Client: The target is a response regulatory domain-containing protein.

Target sequence: MSKRILIVEDDYDILCILTDLLNEEGYEVAGLNHTPSITESVWQHKPDLVMLDFLLPGVNGGELCRELKNNATTQPLPVIILSGYPRFIESLGDYGCDGFIAKPFNIDAVMHMVERCLSKRPVLA

Starting minibinder: SITPEQATPEQIRAMFDEMAERVRGLSLAEQRVVFRELLDKYGVEVTPREFNDLFRIFGIYARQKNN

Folding the sequences together gives this model.
Amino acid sequence: MSKRILIVEDDYDILCILTDLLNEEGYEVAGLNHTPSITESVWQHKPDLVMLDFLLPGVNGGELCRELKNNATTQPLPVIILSGYPRFIESLGDYGCDGFIAKPFNIDAVMHMVERCLSKRPVLA
Amino acid sequence: SITPEQATPEQIRAMFDEMAERVRGLSLAEQRVVFRELLDKYGVEVTPREFNDLFRIFGIYARQKNN
């Protein structure tokens, strides 16, 4: 079965590049340019991993990550944060995310991060 | 001068802490003026898009510091 990835990224070109890249590697990708509720989006799309841009219109992607990690239902879900300002965001903390990718990103770095985060999911009975 | 990518965490923290002290009681418009001055003082060159993004990041930093 293919693993499912939810991406929230307001930049259309970046979203398309990530979607095409991950689809080509065999992942099923749902791409959103915004979300009024990250937990509802997770419920709807049932992803195995979430990728969030840090600077989304009207919302901080780090706070969306914290929301997922503070909810027992979504807490095990791996979350990767994307940002074009890694040095500046480093001063804010990690928001409980499982991975961080600087933009512009290296394709190999994206793939390795996704694989690493997916391999760390707990085994469920 | 340096780009945002080249700034060190120490430089960023110093600039943001100075910004937080200077913007007490200022409107957002006044805060933008101060932020431009501090970027110039610290030698951080930015595009208009980068200015707006970093100003948002400062706002996040300041809120977390006060919590």
């Amino acid at each position: 079965m293919s693993k499912r990835i939810l991406i929230v990224e307001d930049d259309y070109d970046i979203l398309c590049i990530l979607t095409d890249l991950l689809n080509e590697e065999g992942y099923e990708v749902a791409g959103l340019n915004h979300t009024p509720s990250i937990t509802e989006s997770v419920w709807q799309h049932k992803p195995d991993l979430v990728m969030l841009d840090f600077l989304l219109p009207g919302v901080n992607g780090g706070e969306l990550c914290r929301e997922l990690k503070n909810n027992a239902t979504t807490q095990p879900l791996p979350v990767i944060i994307l940002s074009g300002y890694p040095r500046f965001i480093e001063s804010l903390g990690d928001y409980g995310c499982d991975g961080f990718i600087a933009k512009p990103f290296n394709i190999d770095a994206v793939m390795h991060m996704v694989e690493r985060c997916l391999s760390k999911r707990p085994v469920l009975a | 001068s340096i780009t945002p990518e080249q700034a060190t965490p120490e430089q960023i923290r110093a600039m943001f802490d100075e910004m937080a002290e200077r913007v007490r009681g200022l409107s957002l418009a006044e805060q933008r003026v101060v932020f431009r001055e501090l970027l110039d003082k610290y030698g951080v060159e930015v595009t208009p898009r980068e200015f707006n993004d970093l100003f948002r990041i400062f706002g996040i930093y300041a809120r977390q510091k006060n919590n």

Consultant: All structures and binding outcomes here are computed, not measured.

Client: The first trial gives the binder asparagine in place of Ile57 and valine in place of Ile60. What happens?

Consultant: A large predicted loss, with no reliable placement of the binder. Ile57 originally nestles among the target's Leu55, Tyr85, Phe88 and Ile89, and Ile60 against Phe54, Asn60 and Leu92. Polar asparagine and shorter valine probably serve this greasy surface poorly.

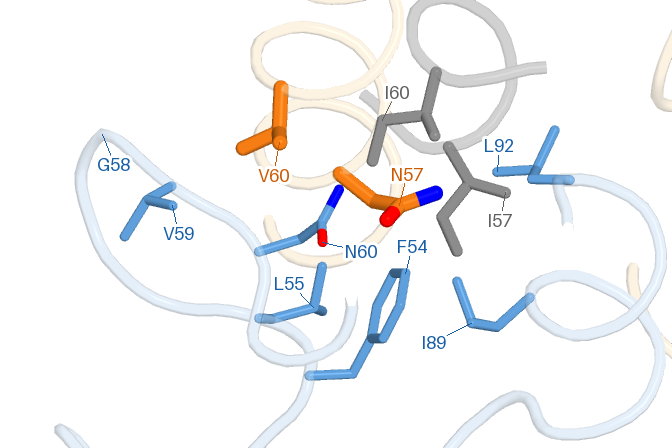
Asn57 and Val60 near target Phe54 and Leu55, with old side chains gray, new ones orange and target residues blue. Here and below, any dashes link polar atoms that lie close in one sampled model; the text goes by what most predictions agree on, which may be fewer bonds.

Client: And methionine in place of Ile57, with isoleucine in place of Tyr61?

Consultant: That scores below the start, and its placement is uncertain. Both are hydrophobic, so shape may matter too, whether at position 57 or where Tyr61 meets target Leu92.

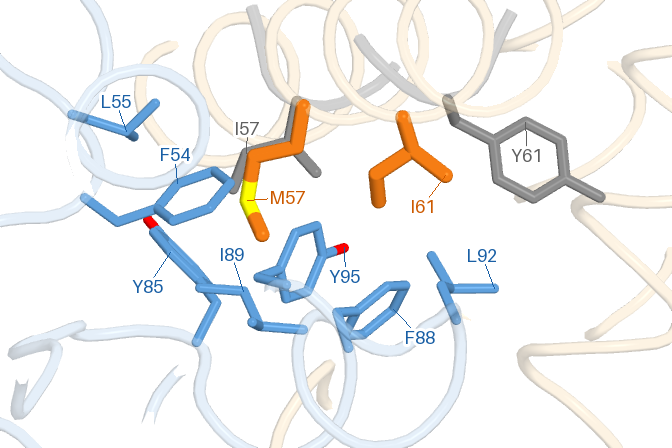
Met57 and Ile61 near target Leu55 and Leu92.

Client: Valine in place of Met15, and serine in place of Asp53?

Consultant: This is predicted to bind more weakly. Valine loses methionine's contact with target Phe88. Aspartate lies against target Leu55 and hydrogen-bonds to Tyr85, whereas serine only grazes Leu55. The binder shifts, and either shortening could be responsible.

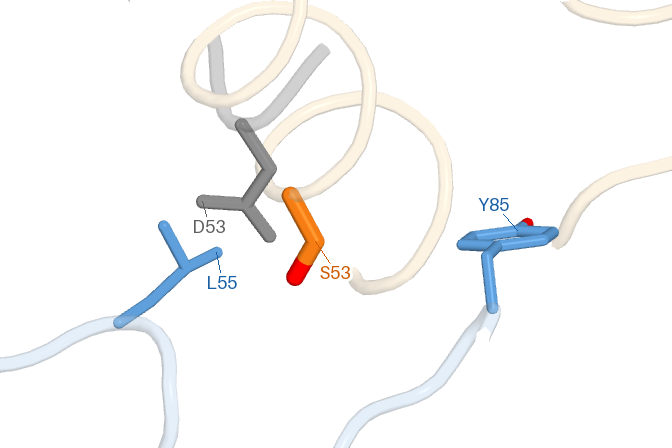
Ser53 with target Leu55 and Tyr85.

Client: Asparagine in place of Tyr61, and valine in place of Gln64?

Consultant: It scores about level, so the start stays. Gln64's hydrogen bonds to target Tyr95 and the Leu92 backbone disappear, but Asn61 keeps the Leu92 contact and bonds to Tyr95, perhaps compensating.

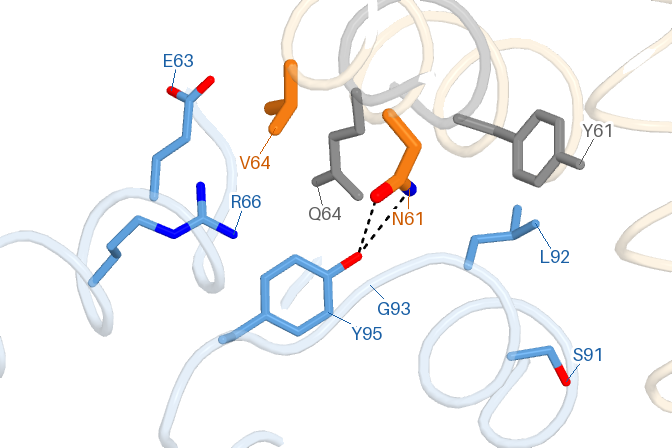
Asn61 and Val64 near target Leu92 and Tyr95.

Client: What about valine in place of Arg49 and phenylalanine in place of Gln64?

Consultant: A predicted loss. Position 49 only brushes target Tyr85 either way. Phe64 rests on target Tyr95, which may not repay the loss of glutamine's hydrogen bonds.

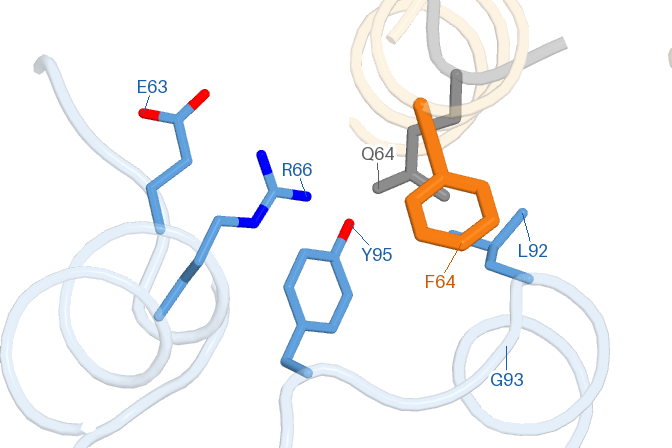
Phe64 with target Leu92 and Tyr95.

Client: Proline in place of Arg56, and lysine in place of Ile57?

Consultant: That scores far below the start and yields no dependable complex. Arg56 normally touches target Leu55 and bonds to the Leu56 backbone. Proline likely disrupts the binder's third helix, while lysine brings charge into a hydrophobic patch.

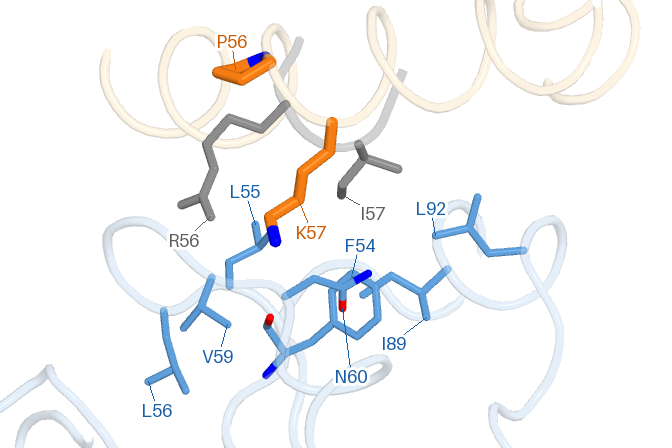
Pro56 and Lys57, overlaid on the earlier pose, near target Leu55 and Leu56.

Client: Valine in place of Ala7, and alanine in place of Arg63?

Consultant: A predicted gain, making this the incumbent, the design later trials build on. In the binder's opening loop, Ala7 scarcely reaches target Phe88, while the larger valine settles against its ring. That plausibly helps, though position 63, without lasting target contact either way, may contribute.

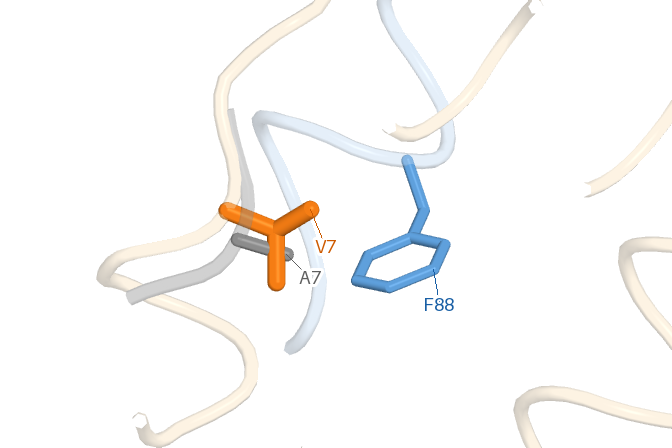
Val7 with target Phe88.

Client: Tryptophan in place of Ile12, and serine in place of Arg13?

Consultant: This is predicted to bind much more weakly. In the first helix, Trp12 keeps target Phe88 but loses Arg87, and Ser13 skims Phe88 instead of Ser91. Binder Val7 and Met15 both lose Phe88, suggesting that the bulky ring crowds its neighbors.

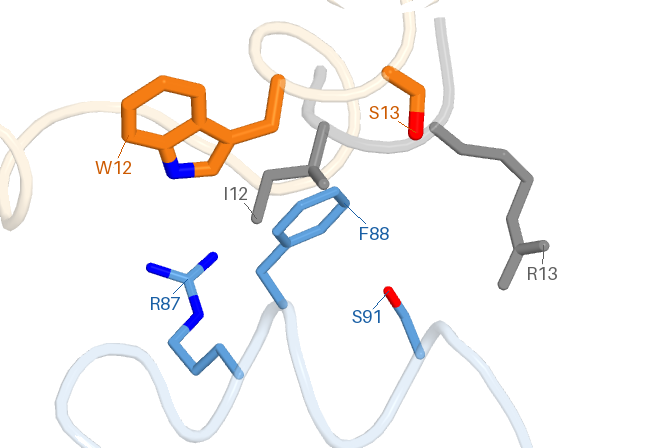
Trp12 and Ser13 with target Arg87, Phe88 and Ser91.

Client: Isoleucine in place of Asp53, and lysine in place of Ile60?

Consultant: A large predicted loss, leaving the binding arrangement unresolved. Isoleucine cannot make aspartate's hydrogen bond to target Tyr85, and lysine's charge may be unwelcome beside target Phe54.

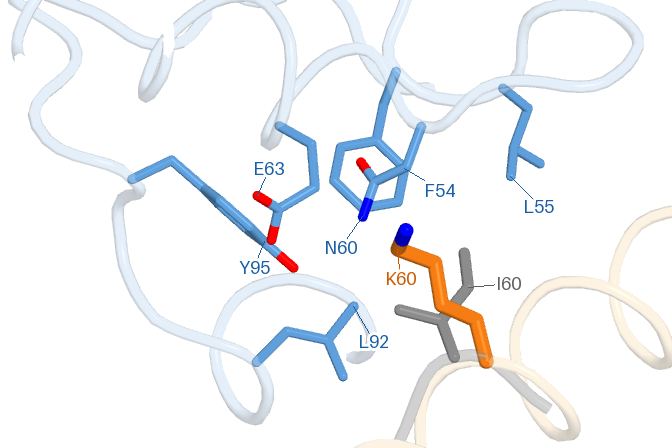
Lys60, overlaid on the earlier pose, near target Phe54 and Asn60.

Client: Valine in place of Met15, now with phenylalanine in place of Leu54?

Consultant: It scores far below the incumbent, with no trustworthy placement. Both original residues touch target Phe88, and Leu54 also meets Tyr85. Shrinking one and enlarging the other probably spoils the fit around those rings.

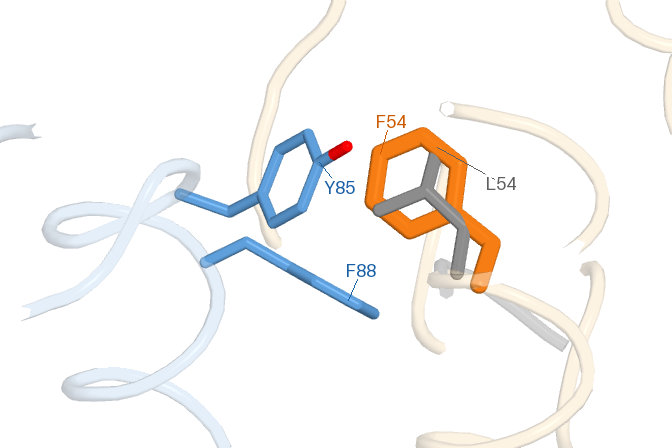
Binder Phe54 with target Tyr85 and Phe88.

Client: Glycine in place of Phe16, and leucine in place of Ala20?

Consultant: This is predicted to bind more tightly, and both substitutions carry forward. Gly16 gives up target Phe88, and position 20 stays off the interface. However, binder Pro4 gains Phe88 and a backbone hydrogen bond to target Arg87, while Ile12 reaches target Ser91. Removing the ring may let the binder reseat, despite some packing lost elsewhere.

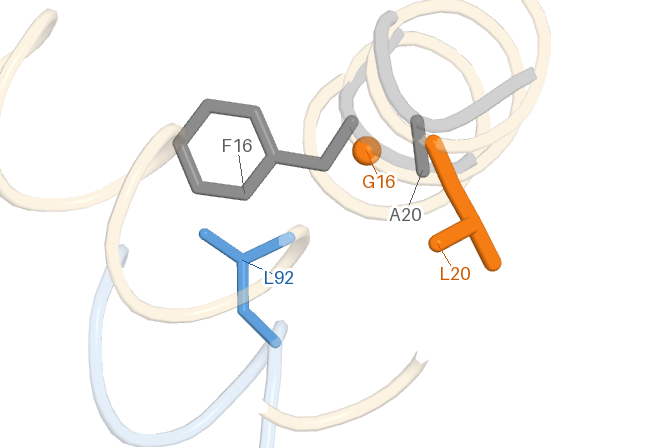
Gly16 and Leu20 with target Leu92, the old binder overlaid on the new pose.

Client: Serine in place of Asp53, with arginine in place of Leu54?

Consultant: A large predicted loss, without a credible bound structure. Pushing a charge into leucine's seat against target Tyr85 and Phe88 is the likelier cause, though it is not isolated.

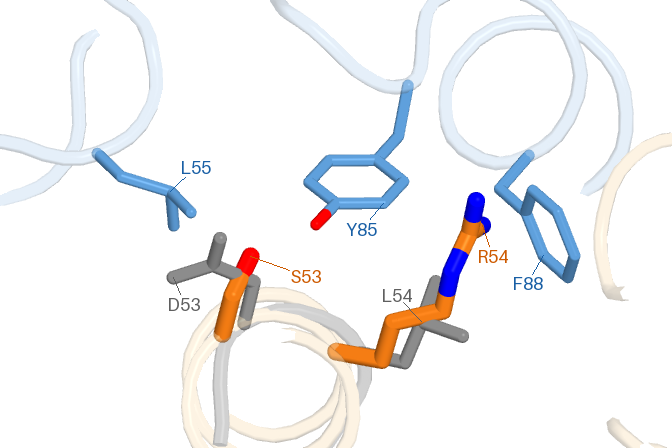
Ser53 and Arg54, overlaid on the earlier pose, near target Tyr85 and Phe88.

Client: Phenylalanine in place of Gly16, and asparagine in place of Ser27?

Consultant: That scores below the incumbent. Phe16 regains target Phe88, while binder Pro4 loses its hold on Phe88 and Arg87. This supports the reseating idea, although loop position 27, away from the interface, changes too.

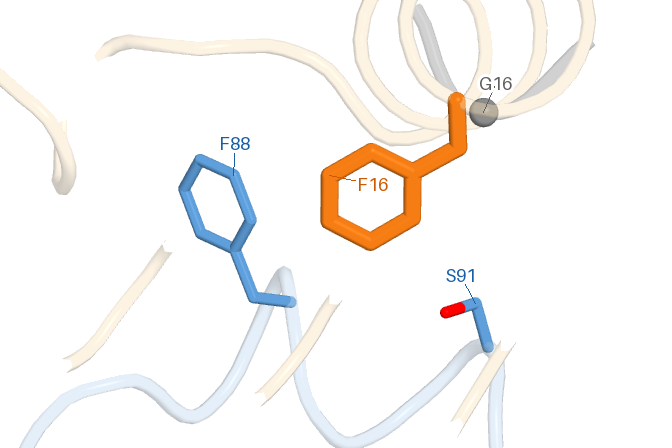
Phe16 with target Phe88 and Ser91, the old binder overlaid on the new pose.

Client: Aspartate in place of Glu5, with serine in place of Asp53?

Consultant: Essentially no predicted change, so the incumbent stays. Asp5 keeps the backbone bond to target Arg87. Ser53 touches target Tyr85 without hydrogen-bonding, so that bond seems dispensable here.

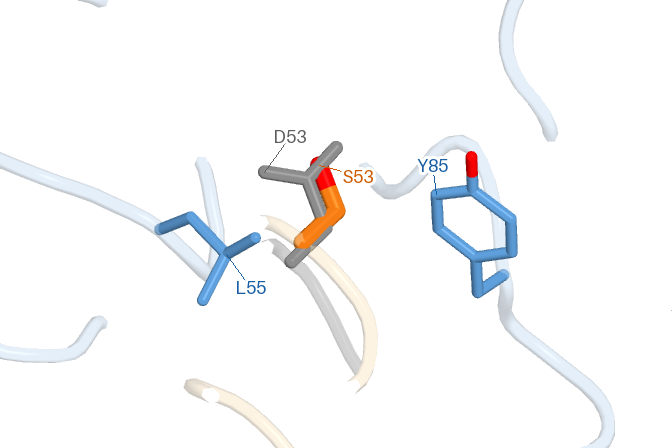
Ser53 beside target Leu55 and Tyr85.

Client: Tyrosine in place of Glu5, and glutamate in place of Arg13?

Consultant: Predicted binding is much weaker. Binder positions 4 and 5 lose their backbone bonds to target Arg87, and Glu13 drops arginine's contact with target Ser91. Either loss could matter.

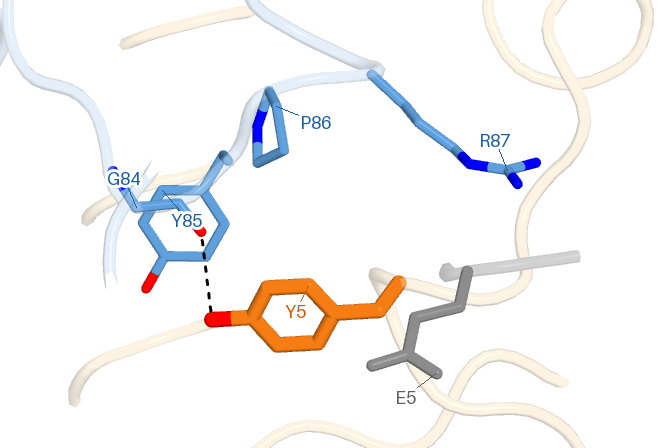
Tyr5 near target Tyr85, Pro86 and Arg87.

Client: Phenylalanine in place of Met19, and methionine in place of Leu38?

Consultant: This scores above the incumbent and replaces it. These positions, in the first and second helices, make no sustained target contact before or after, so the contacts do not explain the gain.

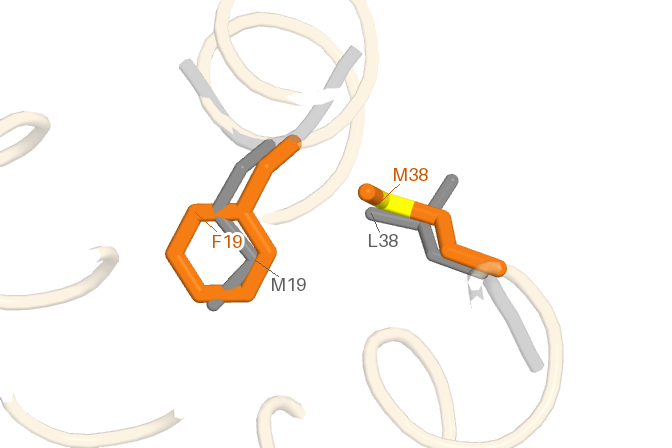
Phe19 and Met38, with no target residue close enough to draw.

Client: Tyrosine in place of Asp53, and valine in place of Arg56?

Consultant: A large predicted loss. Tyr53 bonds to the target's Gly84 backbone instead of Tyr85. Val56 retains target Leu55 but loses arginine's bonds to the Leu56 and Val59 backbone. Binder Ile57 also leaves Leu55 and Tyr85, perhaps displaced by the new ring.

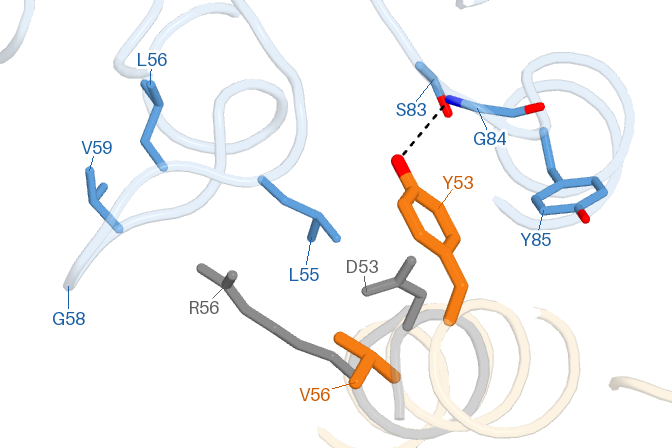
Tyr53 and Val56 near target Leu55, Gly84 and Tyr85.

Client: Glutamine in place of Ile12, and tryptophan in place of Ile60?

Consultant: It scores far below the incumbent. Gln12 gains a hydrogen bond to target Ser91 but loses Leu92, while Trp60 extends to target Glu63, Arg66 and Tyr95. The added contacts apparently cannot replace the fit of compact hydrophobic side chains.

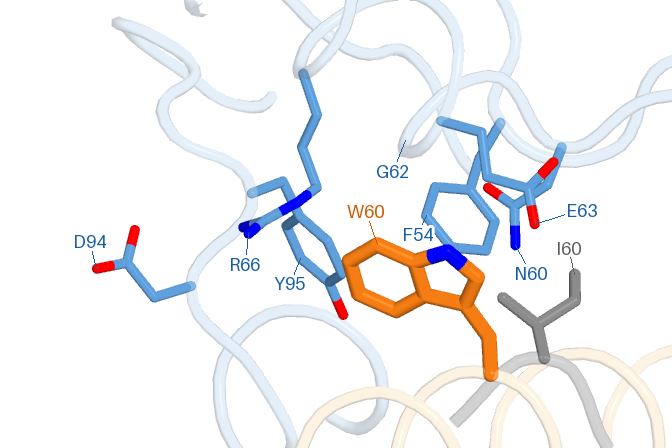
Trp60 near target Phe54, Glu63, Arg66 and Tyr95.

Client: Isoleucine in place of Leu54, and methionine in place of Arg56?

Consultant: This is predicted to bind more weakly. Ile54 still meets target Tyr85 and Phe88, and Met56 still meets Leu55. Arginine's bonds to the target backbone vanish, a likely cost, though isoleucine's branching may also matter.

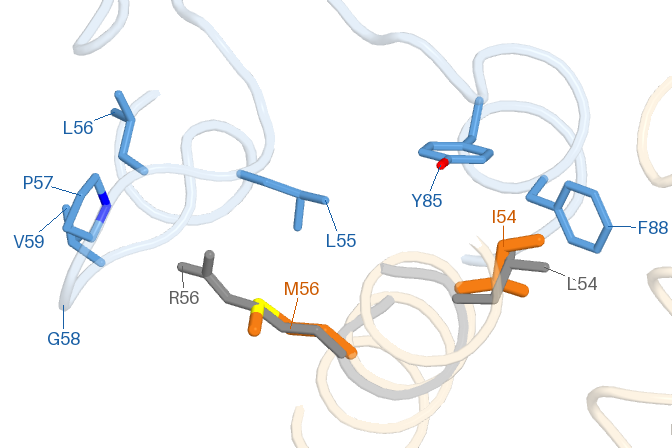
Ile54 and Met56 near target Leu55, Val59 and Tyr85.

Client: Which design comes out best, and what does this target want?

Consultant: The best carries Val7, Gly16, Phe19, Leu20, Met38 and Ala63, and is predicted to bind far more tightly than the start.

Final sequence: SITPEQVTPEQIRAMGDEFLERVRGLSLAEQRVVFREMLDKYGVEVTPREFNDLFRIFGIYAAQKNN

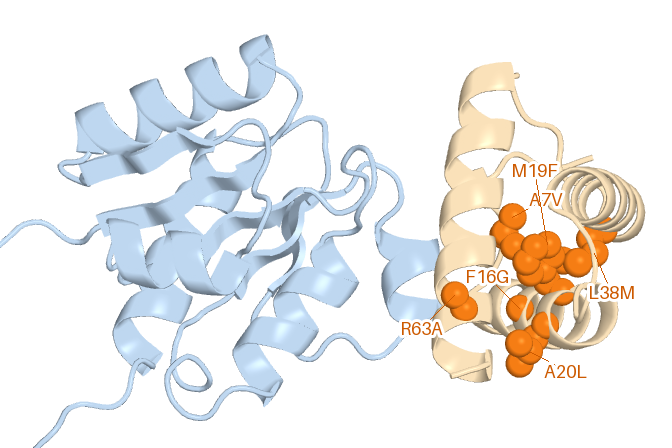
The final complex, with target pale blue, binder pale orange and side chains differing from the start as orange spheres.

The predictions favor medium-sized aliphatic side chains on the binder's third helix: Leu54 against target Tyr85 and Phe88, Ile57 among Phe54, Leu55, Tyr85 and Ile89, and Ile60 against Phe54 and Asn60. Alongside, they favor binder Arg56 bonding to the target backbone, a small polar residue at 53, and a hydrogen-bonding group at 61 or 64.

Around target Arg87 and Phe88, they favor binder Ile12 and a close-lying loop, with Pro4 and Val7 covering the ring and the loop backbone bonding to the arginine. Glycine at 16, accompanied by Leu20, appears to make room.

They disfavor charge at binder positions 54, 57 and 60, large rings at 12, 53, 54 and 60, and replacing Arg56. Because the substitutions come in pairs, each single-position preference remains an inference.